Recognition of a DUF4242 domain by an antibody Fv

The site on this DUF4242 domain-containing protein from Pseudoxanthomonas winnipegensis poses a problem of mixed chemistry. Its helices and loops set acidic and basic side chains among hydrophobic ones, while glycines leave stretches of backbone uncovered. A binder must bury the nonpolar surface without stranding polar groups that water would otherwise satisfy. None of the binders described here has been made or assayed, and all structures and outcomes are computed.

The target sequence: MLLRRVTPCKTVRATIRLPRVHATSFEEAIVPKYVIERDIPGAGKLTPAELNGISQQSCSVLHGMGPQIQWLHSYVTDDKIYCVYIAPDEASVREHAAKGGFPANSVAQVRTVIDPTTAEA

The starting Fv: VH: QVQLQQSGGGLVQPGGSMKIFCAASGFEFKYLLMDWVRQSPEKGLEWVAEIGIGSRSDETYYAESVKGRFTITRDDSKSRMSLQMNSLRAEDTGIYYCSGQDNGLPYWGQGTTVTVSS VL: DIQLTQTPLSLPVSLGDQASISCRSSQSLDNGGLSFFLHWYLQKPGQSPKLLIYKASNRFSGVPDRFSGSGSGTDFTLKISSVEAEDLGVYFCSQNKDRLTFGGGTKLEIK

Modelled complex:
């Protein structure tokens, strides 16, 4: 039995440190987060093999674009896929979509995340 | 409607330099993945260069035949892409097209003729 | 680089004939199961290439129903069900899975 080799995306969460050579402090940059809406009719019926192929294509493009853009996860619904990315700007997200042949019907920068603990102030 | 309008071009001697331009209208240029493609009778359609978008607009890629001689740049504030061509050779003669992708749909300029001849 | 091989190089036809043009890729052009990285263009004399079919089988806006694309993996076909005079010119396939490359072209001309 021949095992097929896959090139998985490695999730790289990098804190980018920009040291000031003339000061004793370091400034950290936080890379923005984006939610991308993709119209993919029949997305909810994609098989595990098809999802694997889509994921490999996305990872291949991300590998070529470098570590500043990262795919966190995606939510597959009946006719849409909602993707969550870390990227330096919306243009990077759209370049990934163009190179990967994926729709990017909406790209929204995450300003904040809330959950039930937000009610606790 | 997306439109790509090209300018520049013409006759230049071997070893000379030339700059050609591509201006965009009808969409947000800053999100457009841009390429240069050239066409000659001998080689047909041949990819020349590509430039990244936004924070990646200093990421440039070149065909081996032009690497080190050609420089692709973009100016998003003017909705314009440029190709600086140095050390031109006879084999660089052709029609140069700019190409942009918007949501996976390619768009092409009208073409600019570059002739490298003594 | 991904090489695209078109056949035939020249396709003489009479108006009303069916025409078929083949494009073969050195590598699979599948988009992970969603679609394909293969596109078809028509170039008329003195004009830039114009998109006809994108992602192997989708007609671009304004392209007549007589144009259809098919295929998968490494083998793709453009068909014209009934050739009209406005269809004459050079047809190219292209791929954008990797560095942009083009087929050598197929000249559709009157016999």
């Amino acid at each position: 039995m021949l095992l097929r080799r896959v090139t998985p995306c490695k999730t790289v969460r990098a804190t980018i440190r920009l040291p000031r050579v003339h000061a004793t402090s370091f400034e950290e940059a936080i890379v923005p987060k984006y939610v991308i809406e993709r119209d993919i009719p029949g997305a909810g019926k994609l098989t595990p093999a098809e999802l694997n192929g889509i994921s490999q294509q996305s990872c291949s493009v991300l590998h070529g674009m470098g570590p500043q853009i990262q795919w966190l996860h995606s939510y597959v619904t009946d006719d849409k896929i909602y993707c969550v990315y870390i990227a330096p700007d919306e243009a990077s997200v759209r370049e990934h979509a163009a190179k990967g042949g994926f729709p990017a019907n909406s790209v929204a920068q995450v300003r904040t995340v809330i959950d039930p603990t937000t009610a606790e102030a | 409607q997306v439109q790509l309008q090209q300018s520049g071009g013409g006759l230049v001697q071997p070893g000379g330099s030339m700059k050609i331009f591509c201006a965009a209208s009808g969409f947000e240029f800053k999100y457009l993945l841009m390429d240069w493609v050239r066409q000659s009778p001998e080689k047909g359609l041949e990819w020349v260069a590509e430039i990244g978008i936004g924070s990646r607009s200093d990421e440039t890629y070149y065909a081996e035949s032009v690497k080190g001689r050609f420089t692709i740049t973009r100016d998003d504030s003017k909705s314009r892409m440029s190709l600086q061509m140095n050390s031109l050779r006879a084999e660089d003669t052709g029609i140069y097209y700019c190409s942009g992708q918007d949501n996976g749909l390619p768009y092409w300029g009208q073409g600019t003729t570059v002739t490298v001849s003594s | 680089d991904i090489q695209l091989t078109q056949t035939p190089l020249s396709l003489p036809v009479s108006l009303g004939d069916q025409a078929s043009i083949s494009c073969r890729s050195s590598q699979s052009l599948d988009n992970g199961g969603l679609s394909f990285f293969l596109h078809w263009y028509l170039q008329k004399p003195g004009q830039s290439p114009k998109l006809l079919i994108y992602k192997a089988s989708n007609r671009f806006s304004g392209v007549p129903d007589r144009f259809s694309g098919s295929g998968s993996g490494t083998d793709f076909t453009l068909k014209i069900s009934s050739v009209e005079a406005e269809d004459l010119g050079v047809y190219f396939c292209s791929q954008n899975k990797d560095r942009l490359t083009f087929g050598g072209g197929t000249k559709l001309e009157i016999k």

Numbering runs sequentially along each chain. Binder residues are marked VH or VL, and unmarked residues belong to the target. At the outset, VH meets the region from Pro88 to Lys99, along with Met65, while the first VL loop meets Ile40, Ile54, Gln57 and Gly100 through Phe102. Each round applies several edits to the incumbent, the best design so far.

1. Predicted affinity after VH glycine 54 to isoleucine, VL asparagine 31 to glutamine and VL asparagine 96 to glycine: greatly reduced. The variant cannot be placed reliably on the target, so only the old contacts offer clues. VH Gly54 lies just within reach of Asp89 and Ala91, where a branched side chain may not fit. VL Asn31 hydrogen-bonds to the backbone of Gly100 and Gly101, a geometry that an extra methylene could spoil. VL Asn96 only grazes Lys99. The starting design remains the incumbent.

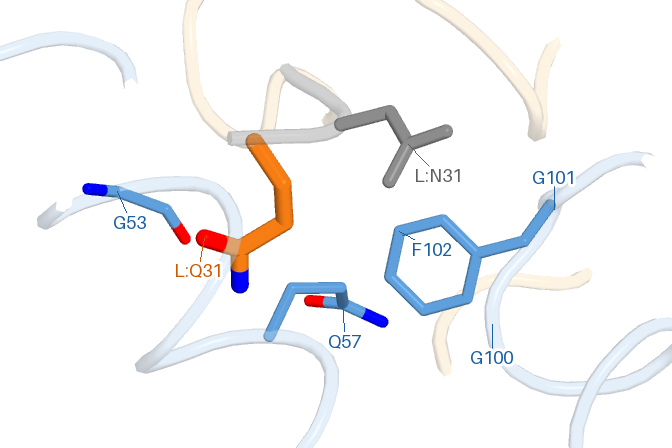
VL asparagine 31 to glutamine, laid onto the earlier pose near Gly100, Gly101 and Phe102, with the old side chain gray, the new one orange and target residues blue. Here and below, any dashes link polar atoms that lie close in one sampled model; the description keeps to bonds found in a majority of the models.

2. When introduced together, VH tyrosine 31 to isoleucine, VH serine 55 to lysine and VL glycine 32 to lysine are predicted to impair binding severely. Again no dependable arrangement emerges. VH Tyr31 had covered Glu90, Ala91 and Arg94, and VH Ser55 had nestled against Pro88, hydrogen-bonding to Asp89 and Ser92. Lysine may be too long for that niche, despite the nearby acid. VL Gly32 had only skimmed Glu50, Gly53 and Ile54. The edits are discarded.

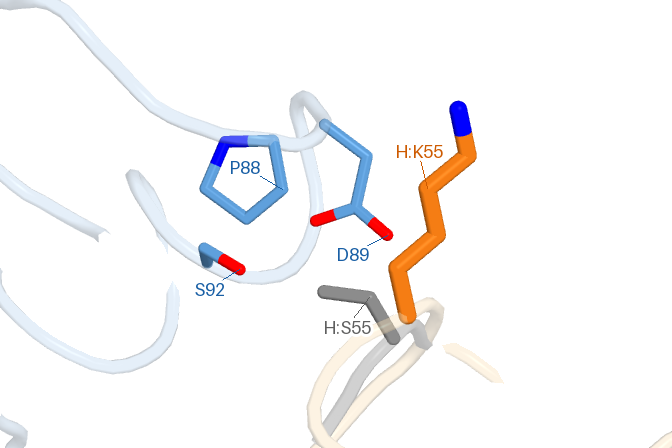
VH serine 55 to lysine, with Pro88, Asp89 and Ser92.

3. For VH glycine 52 to arginine, VH serine 55 to threonine and VH arginine 56 to tyrosine, the computed effect on binding is about neutral. VH Tyr56 rests against Gln68, giving up the arginine's salt bridge to Glu95 and its hydrogen bond to the Met65 backbone. VH Arg52, however, forms its own salt bridge to Glu95, which may compensate. VH Thr55 keeps the bonds to Asp89 but not the one to Ser92. The incumbent stands.

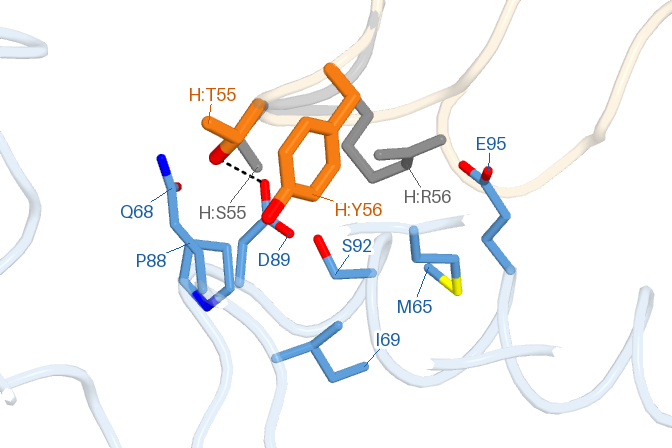
VH arginine 56 to tyrosine and VH serine 55 to threonine, with Met65, Gln68, Asp89, Ser92 and Glu95.

4. The variant carrying VH tyrosine 31 to phenylalanine and VL glycine 33 to isoleucine should, by prediction, bind more tightly than the incumbent. VH Phe31 loses the hydrogen bond to Glu90 but still covers Glu90, Ala91 and Arg94. VL Ile33 reaches Leu46, Glu50 and Ile54, where glycine made no lasting contact. The loop adjusts: VL Leu34 leaves Ile40 and Ile54, VL Asn31 loses its bond to Gly100, and VL Phe36 meets Gly101. Added hydrophobic burial is a plausible source of the gain, though neither edit is isolated. Both are carried forward.

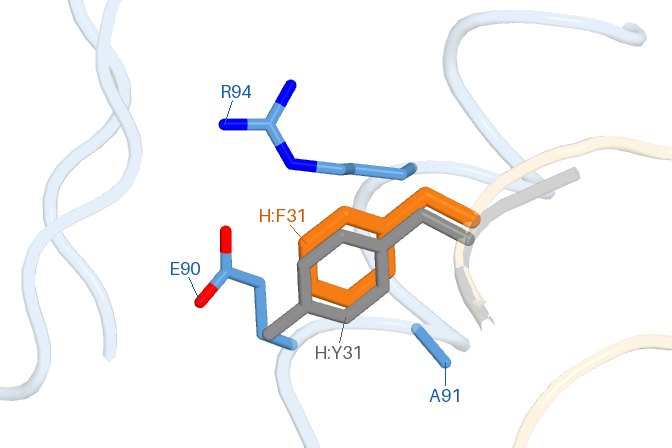
VH tyrosine 31 to phenylalanine, with Glu90, Ala91 and Arg94.

5. Modelled affinity after VH phenylalanine 31 to tyrosine, VH leucine 33 to isoleucine and VL isoleucine 33 to leucine: reduced. Both VH positions keep their partners, though the tyrosine does not recover its bond to Glu90. VL Leu33 holds Ile54 and trades Leu46 and Glu50 for Ile40. Elsewhere, the backbone bond from VH Ile53 to Glu95 disappears and VL loses contact surface at Gly101. Even isomeric side chains, it seems, can disturb their neighbors. None of these edits is kept.

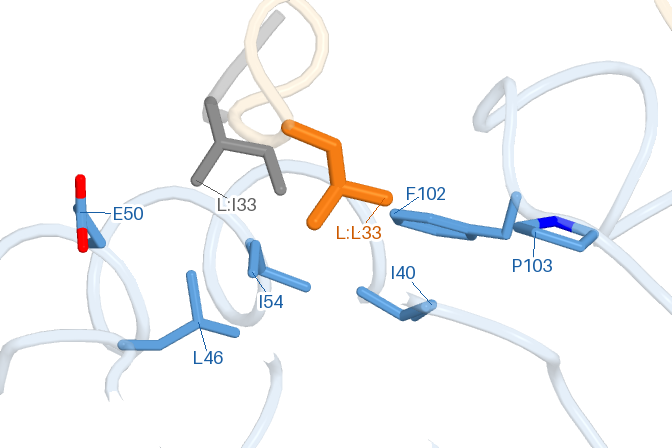
VL isoleucine 33 to leucine, with Ile40, Leu46, Glu50 and Ile54.

6. In this binder, VH isoleucine 53 to leucine, VH aspartate 102 to glutamate and VL glycine 32 to phenylalanine are together expected to improve binding. VH Leu53 preserves the contacts with Ala91 and Glu95, including the backbone hydrogen bond, and VH Glu102 stays clear of the target. VL Phe32 lies over Gly53, whose lack of a side chain lets a ring approach the helix closely. That may help, but the contacts explain the gain only partly: VH Ser55 loses its bond to Ser92, VH Leu33 and VH Arg56 lose packing against Glu95, and VH Glu50 comes near that like charge. This variant becomes the incumbent.

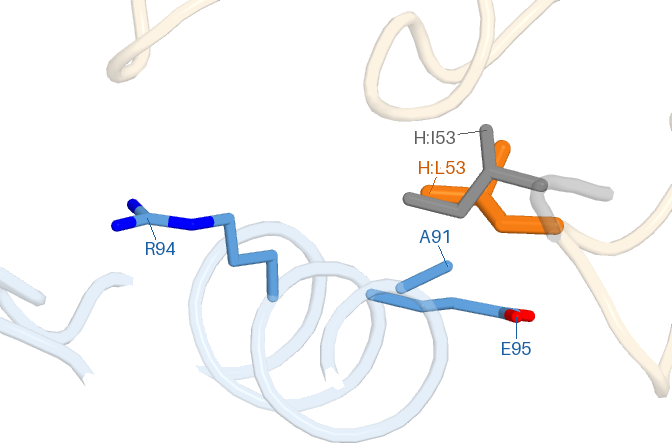
VH isoleucine 53 to leucine, with Ala91, Arg94 and Glu95.

7. For VH leucine 33 to phenylalanine, VH glutamate 50 to aspartate and VL asparagine 96 to aspartate, the predicted effect on binding is favorable. VH Phe33 spans Glu95, Ala98 and Lys99, where leucine had reached only Lys99. The shorter VH Asp50 withdraws, surrendering a salt bridge to Lys99 but also escaping Glu95. VL Asp96 remains at the fringe of Lys99. VH Arg56 regains its packing against Glu95, and VL Phe32 extends to Ile54. Broader coverage and less repulsion may outweigh the lost ion pair. All three edits pass into the new incumbent.

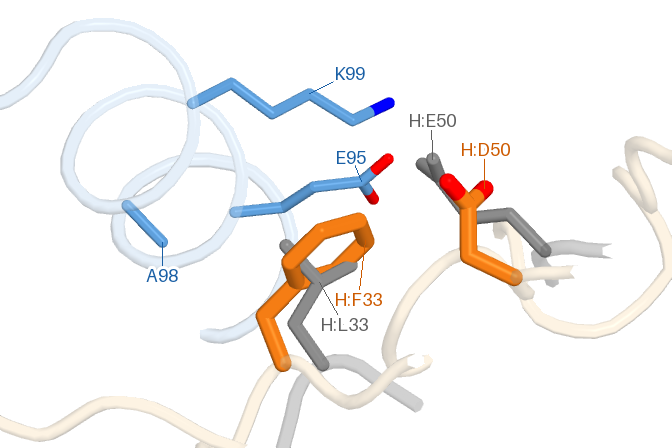
VH leucine 33 to phenylalanine and VH glutamate 50 to aspartate, with Glu95, Ala98 and Lys99.

8. With VH phenylalanine 33 to methionine, VH leucine 53 to arginine and VH arginine 56 to aspartate, the Fv should bind far less tightly in the model than the incumbent. No trustworthy complex is obtained. All three original residues touch Glu95, so one patch is disturbed from several sides. Aspartate would set an acid where a salt bridge needs a base, and arginine would bring charge against Ala91, but the blame cannot be apportioned. The edits are dropped.

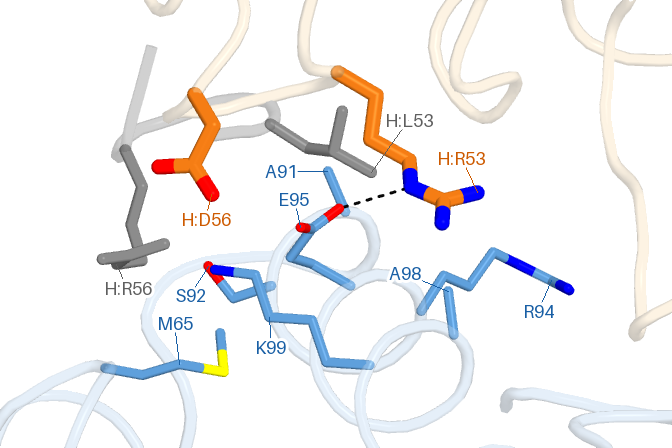
VH leucine 53 to arginine and VH arginine 56 to aspartate, with Met65, Ala91, Glu95 and Lys99.

9. Predicted affinity after VH phenylalanine 31 to tyrosine and VL phenylalanine 32 to glycine: reduced. VH Tyr31 restores the hydrogen bond to Glu90 and keeps the ring's other contacts. VL Gly32, however, retains only a glancing approach to Glu50, where the ring had covered Glu50, Gly53 and Ile54. VL Ile33 also leaves Ile40 and Ile54, and VL Leu34 takes its place. An exposed hydrogen bond, competing with water, probably cannot repay the lost packing. The incumbent is retained.

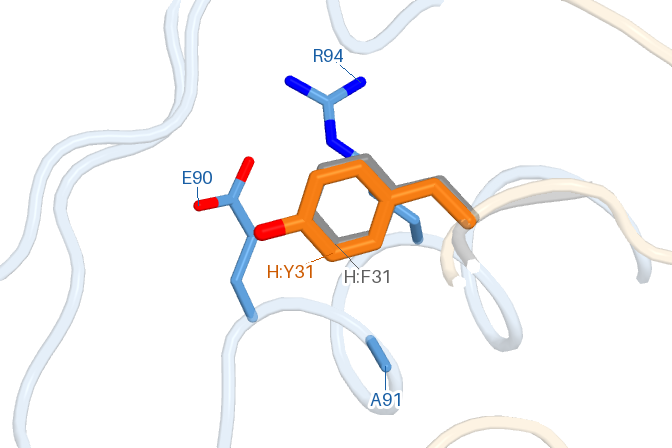
VH phenylalanine 31 to tyrosine, with Glu90, Ala91 and Arg94.

10. When introduced together, VL phenylalanine 32 to histidine, VL phenylalanine 37 to tyrosine and VL lysine 97 to glutamine have little computed effect on binding. VL His32 covers the same residues as phenylalanine, suggesting that a more polar ring can serve. VL Tyr37 stays against Gln57 and exchanges packing over Gly100 and Gly101 for a hydrogen bond to the Gly100 backbone, while VL Asn31 loses its bond to Gly101. VL Gln97 keeps the backbone bond to Gln57 but loses the packing there. The exchanges appear to balance, and the incumbent stays.

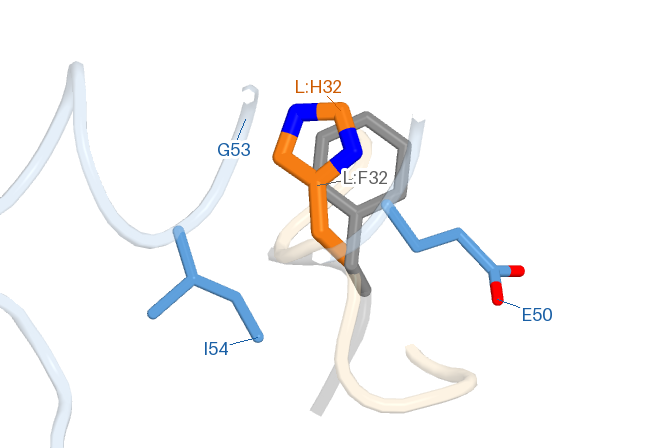
VL phenylalanine 32 to histidine, with Glu50, Gly53 and Ile54.

11. For VH phenylalanine 33 to leucine, VH serine 55 to alanine and VL asparagine 31 to glycine, the modelled effect on binding is unfavorable. Each edit removes something. VH Leu33 reaches only Lys99, VH Ala55 lacks the hydroxyl that bonded to Asp89, and VL Gly31 no longer holds the Gly101 backbone. VH Gln101 also loses its hydrogen bond to the Ala98 backbone. VL Phe32 shifts from Gly53 toward Ile40, Phe102 and Pro103, apparently without making up the deficit. The variant is set aside.

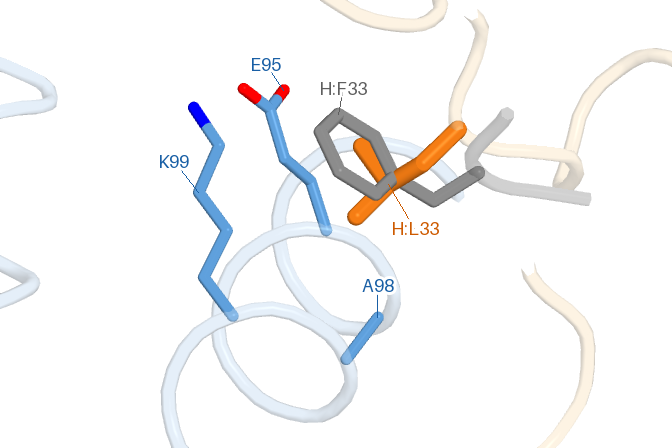
VH phenylalanine 33 to leucine, with Glu95, Ala98 and Lys99.

12. The variant carrying VH phenylalanine 33 to leucine, VH arginine 56 to tyrosine and VL leucine 34 to phenylalanine is expected to bind much less tightly than the incumbent. VH Tyr56 still bonds to the Met65 backbone and touches Ser92, but the salt bridge to Glu95 is gone, with no replacement arginine as in round 3. VH Leu33 touches Glu95 and Ala98 but misses Lys99. VL position 34 is disengaged before and after. VH Gln101 again loses its bond to Ala98, and VL Phe37 leaves Gln57. Nothing is carried forward.

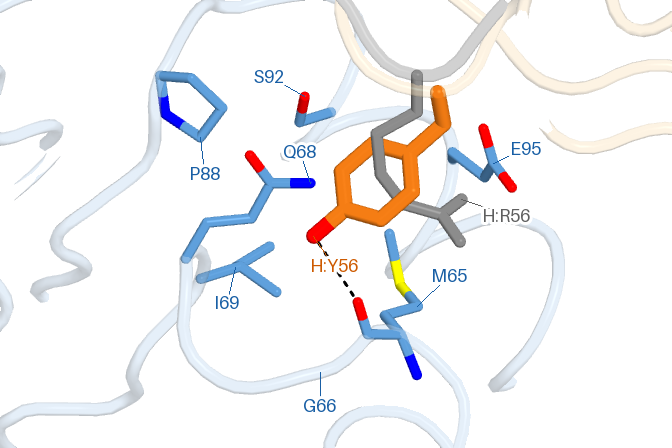
VH arginine 56 to tyrosine, with Met65, Ser92 and Glu95.

13. Computed affinity after VH phenylalanine 31 to methionine, VH arginine 56 to tyrosine and VH glutamine 101 to tryptophan: greatly reduced. VH Met31 keeps the ring's partners. VH Tyr56 lies among Met65, Gln68, Ile69, Pro88 and Ser92 and bonds to the backbone of Gln68 and Ile69, yet it abandons Glu95. VH Trp101 forfeits the glutamine's hold on Ala98, and VL Phe32 slips from Ile54. Extensive new contacts apparently cannot replace those lost. The incumbent is unchanged.

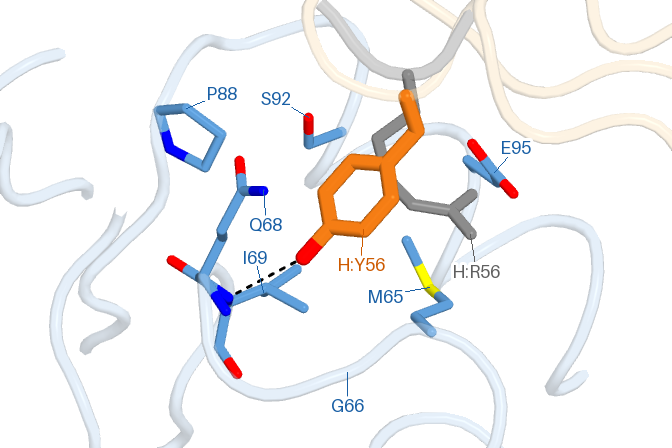
VH arginine 56 to tyrosine, with Met65, Gln68, Ile69, Pro88 and Glu95.

14. Introduced together, VH phenylalanine 33 to valine, VH leucine 53 to phenylalanine and VL phenylalanine 32 to methionine are predicted to impair binding heavily. The binding mode becomes too uncertain to read. Valine is probably too short to span Glu95 to Lys99, a ring at VH 53 may crowd Ala91, and methionine offers Gly53 no flat face. These edits are not adopted.

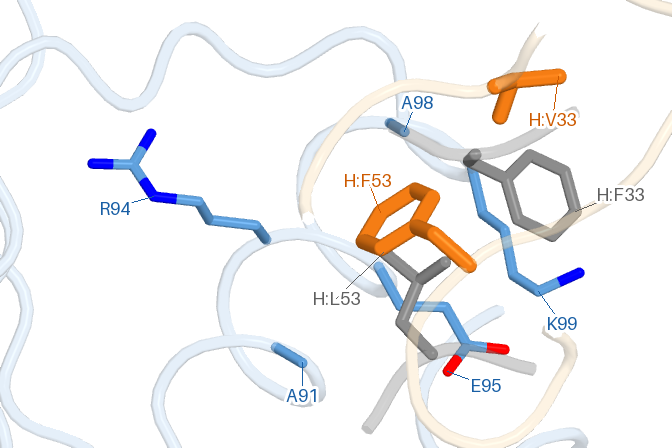
VH leucine 53 to phenylalanine and VH phenylalanine 33 to valine, with Ala91, Glu95, Ala98 and Lys99.

The best design overall is that of round 7, which accumulates the edits of rounds 4, 6 and 7. It has a confidently modelled interface and is predicted to bind far more tightly than the starting Fv.

Its sequence: VH: QVQLQQSGGGLVQPGGSMKIFCAASGFEFKFLFMDWVRQSPEKGLEWVADIGLGSRSDETYYAESVKGRFTITRDDSKSRMSLQMNSLRAEDTGIYYCSGQENGLPYWGQGTTVTVSS VL: DIQLTQTPLSLPVSLGDQASISCRSSQSLDNFILSFFLHWYLQKPGQSPKLLIYKASNRFSGVPDRFSGSGSGTDFTLKISSVEAEDLGVYFCSQDKDRLTFGGGTKLEIK

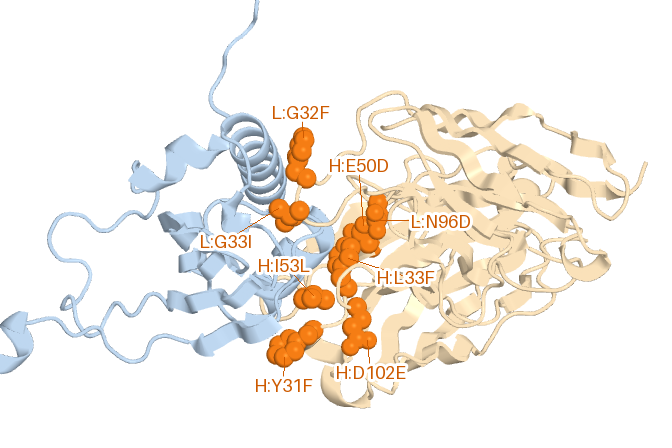
The whole final complex, with the target pale blue, the binder pale orange and side chains that differ from the start as orange spheres.

For this target, the predictions favor hydrophobic cover held in place by well-positioned polar bonds, although no edit was examined alone. On VH, they favor phenylalanine at 31 over Glu90, Ala91 and Arg94, phenylalanine at 33 across Glu95, Ala98 and Lys99, and leucine at 53 against Ala91 and Glu95. A small hydroxyl side chain at VH 55 suits Asp89, arginine at VH 56 pairs with Glu95, and glutamine at VH 101 holds the Ala98 backbone.

On VL, they favor a ring at 32 over Gly53, isoleucine at 33 against Ile40, Ile54 and Phe102, and an aromatic residue at 37 beside Gln57. Asparagine at VL 31 and the backbone of VL 97 supply hydrogen bonds to Gly101 and Gln57, respectively. The predictions discourage leaving Glu95 without a basic partner, shrinking the rings at VH 33 or VL 32 to nonaromatic residues, and, more tentatively, crowding VH 53 through 55 with large side chains.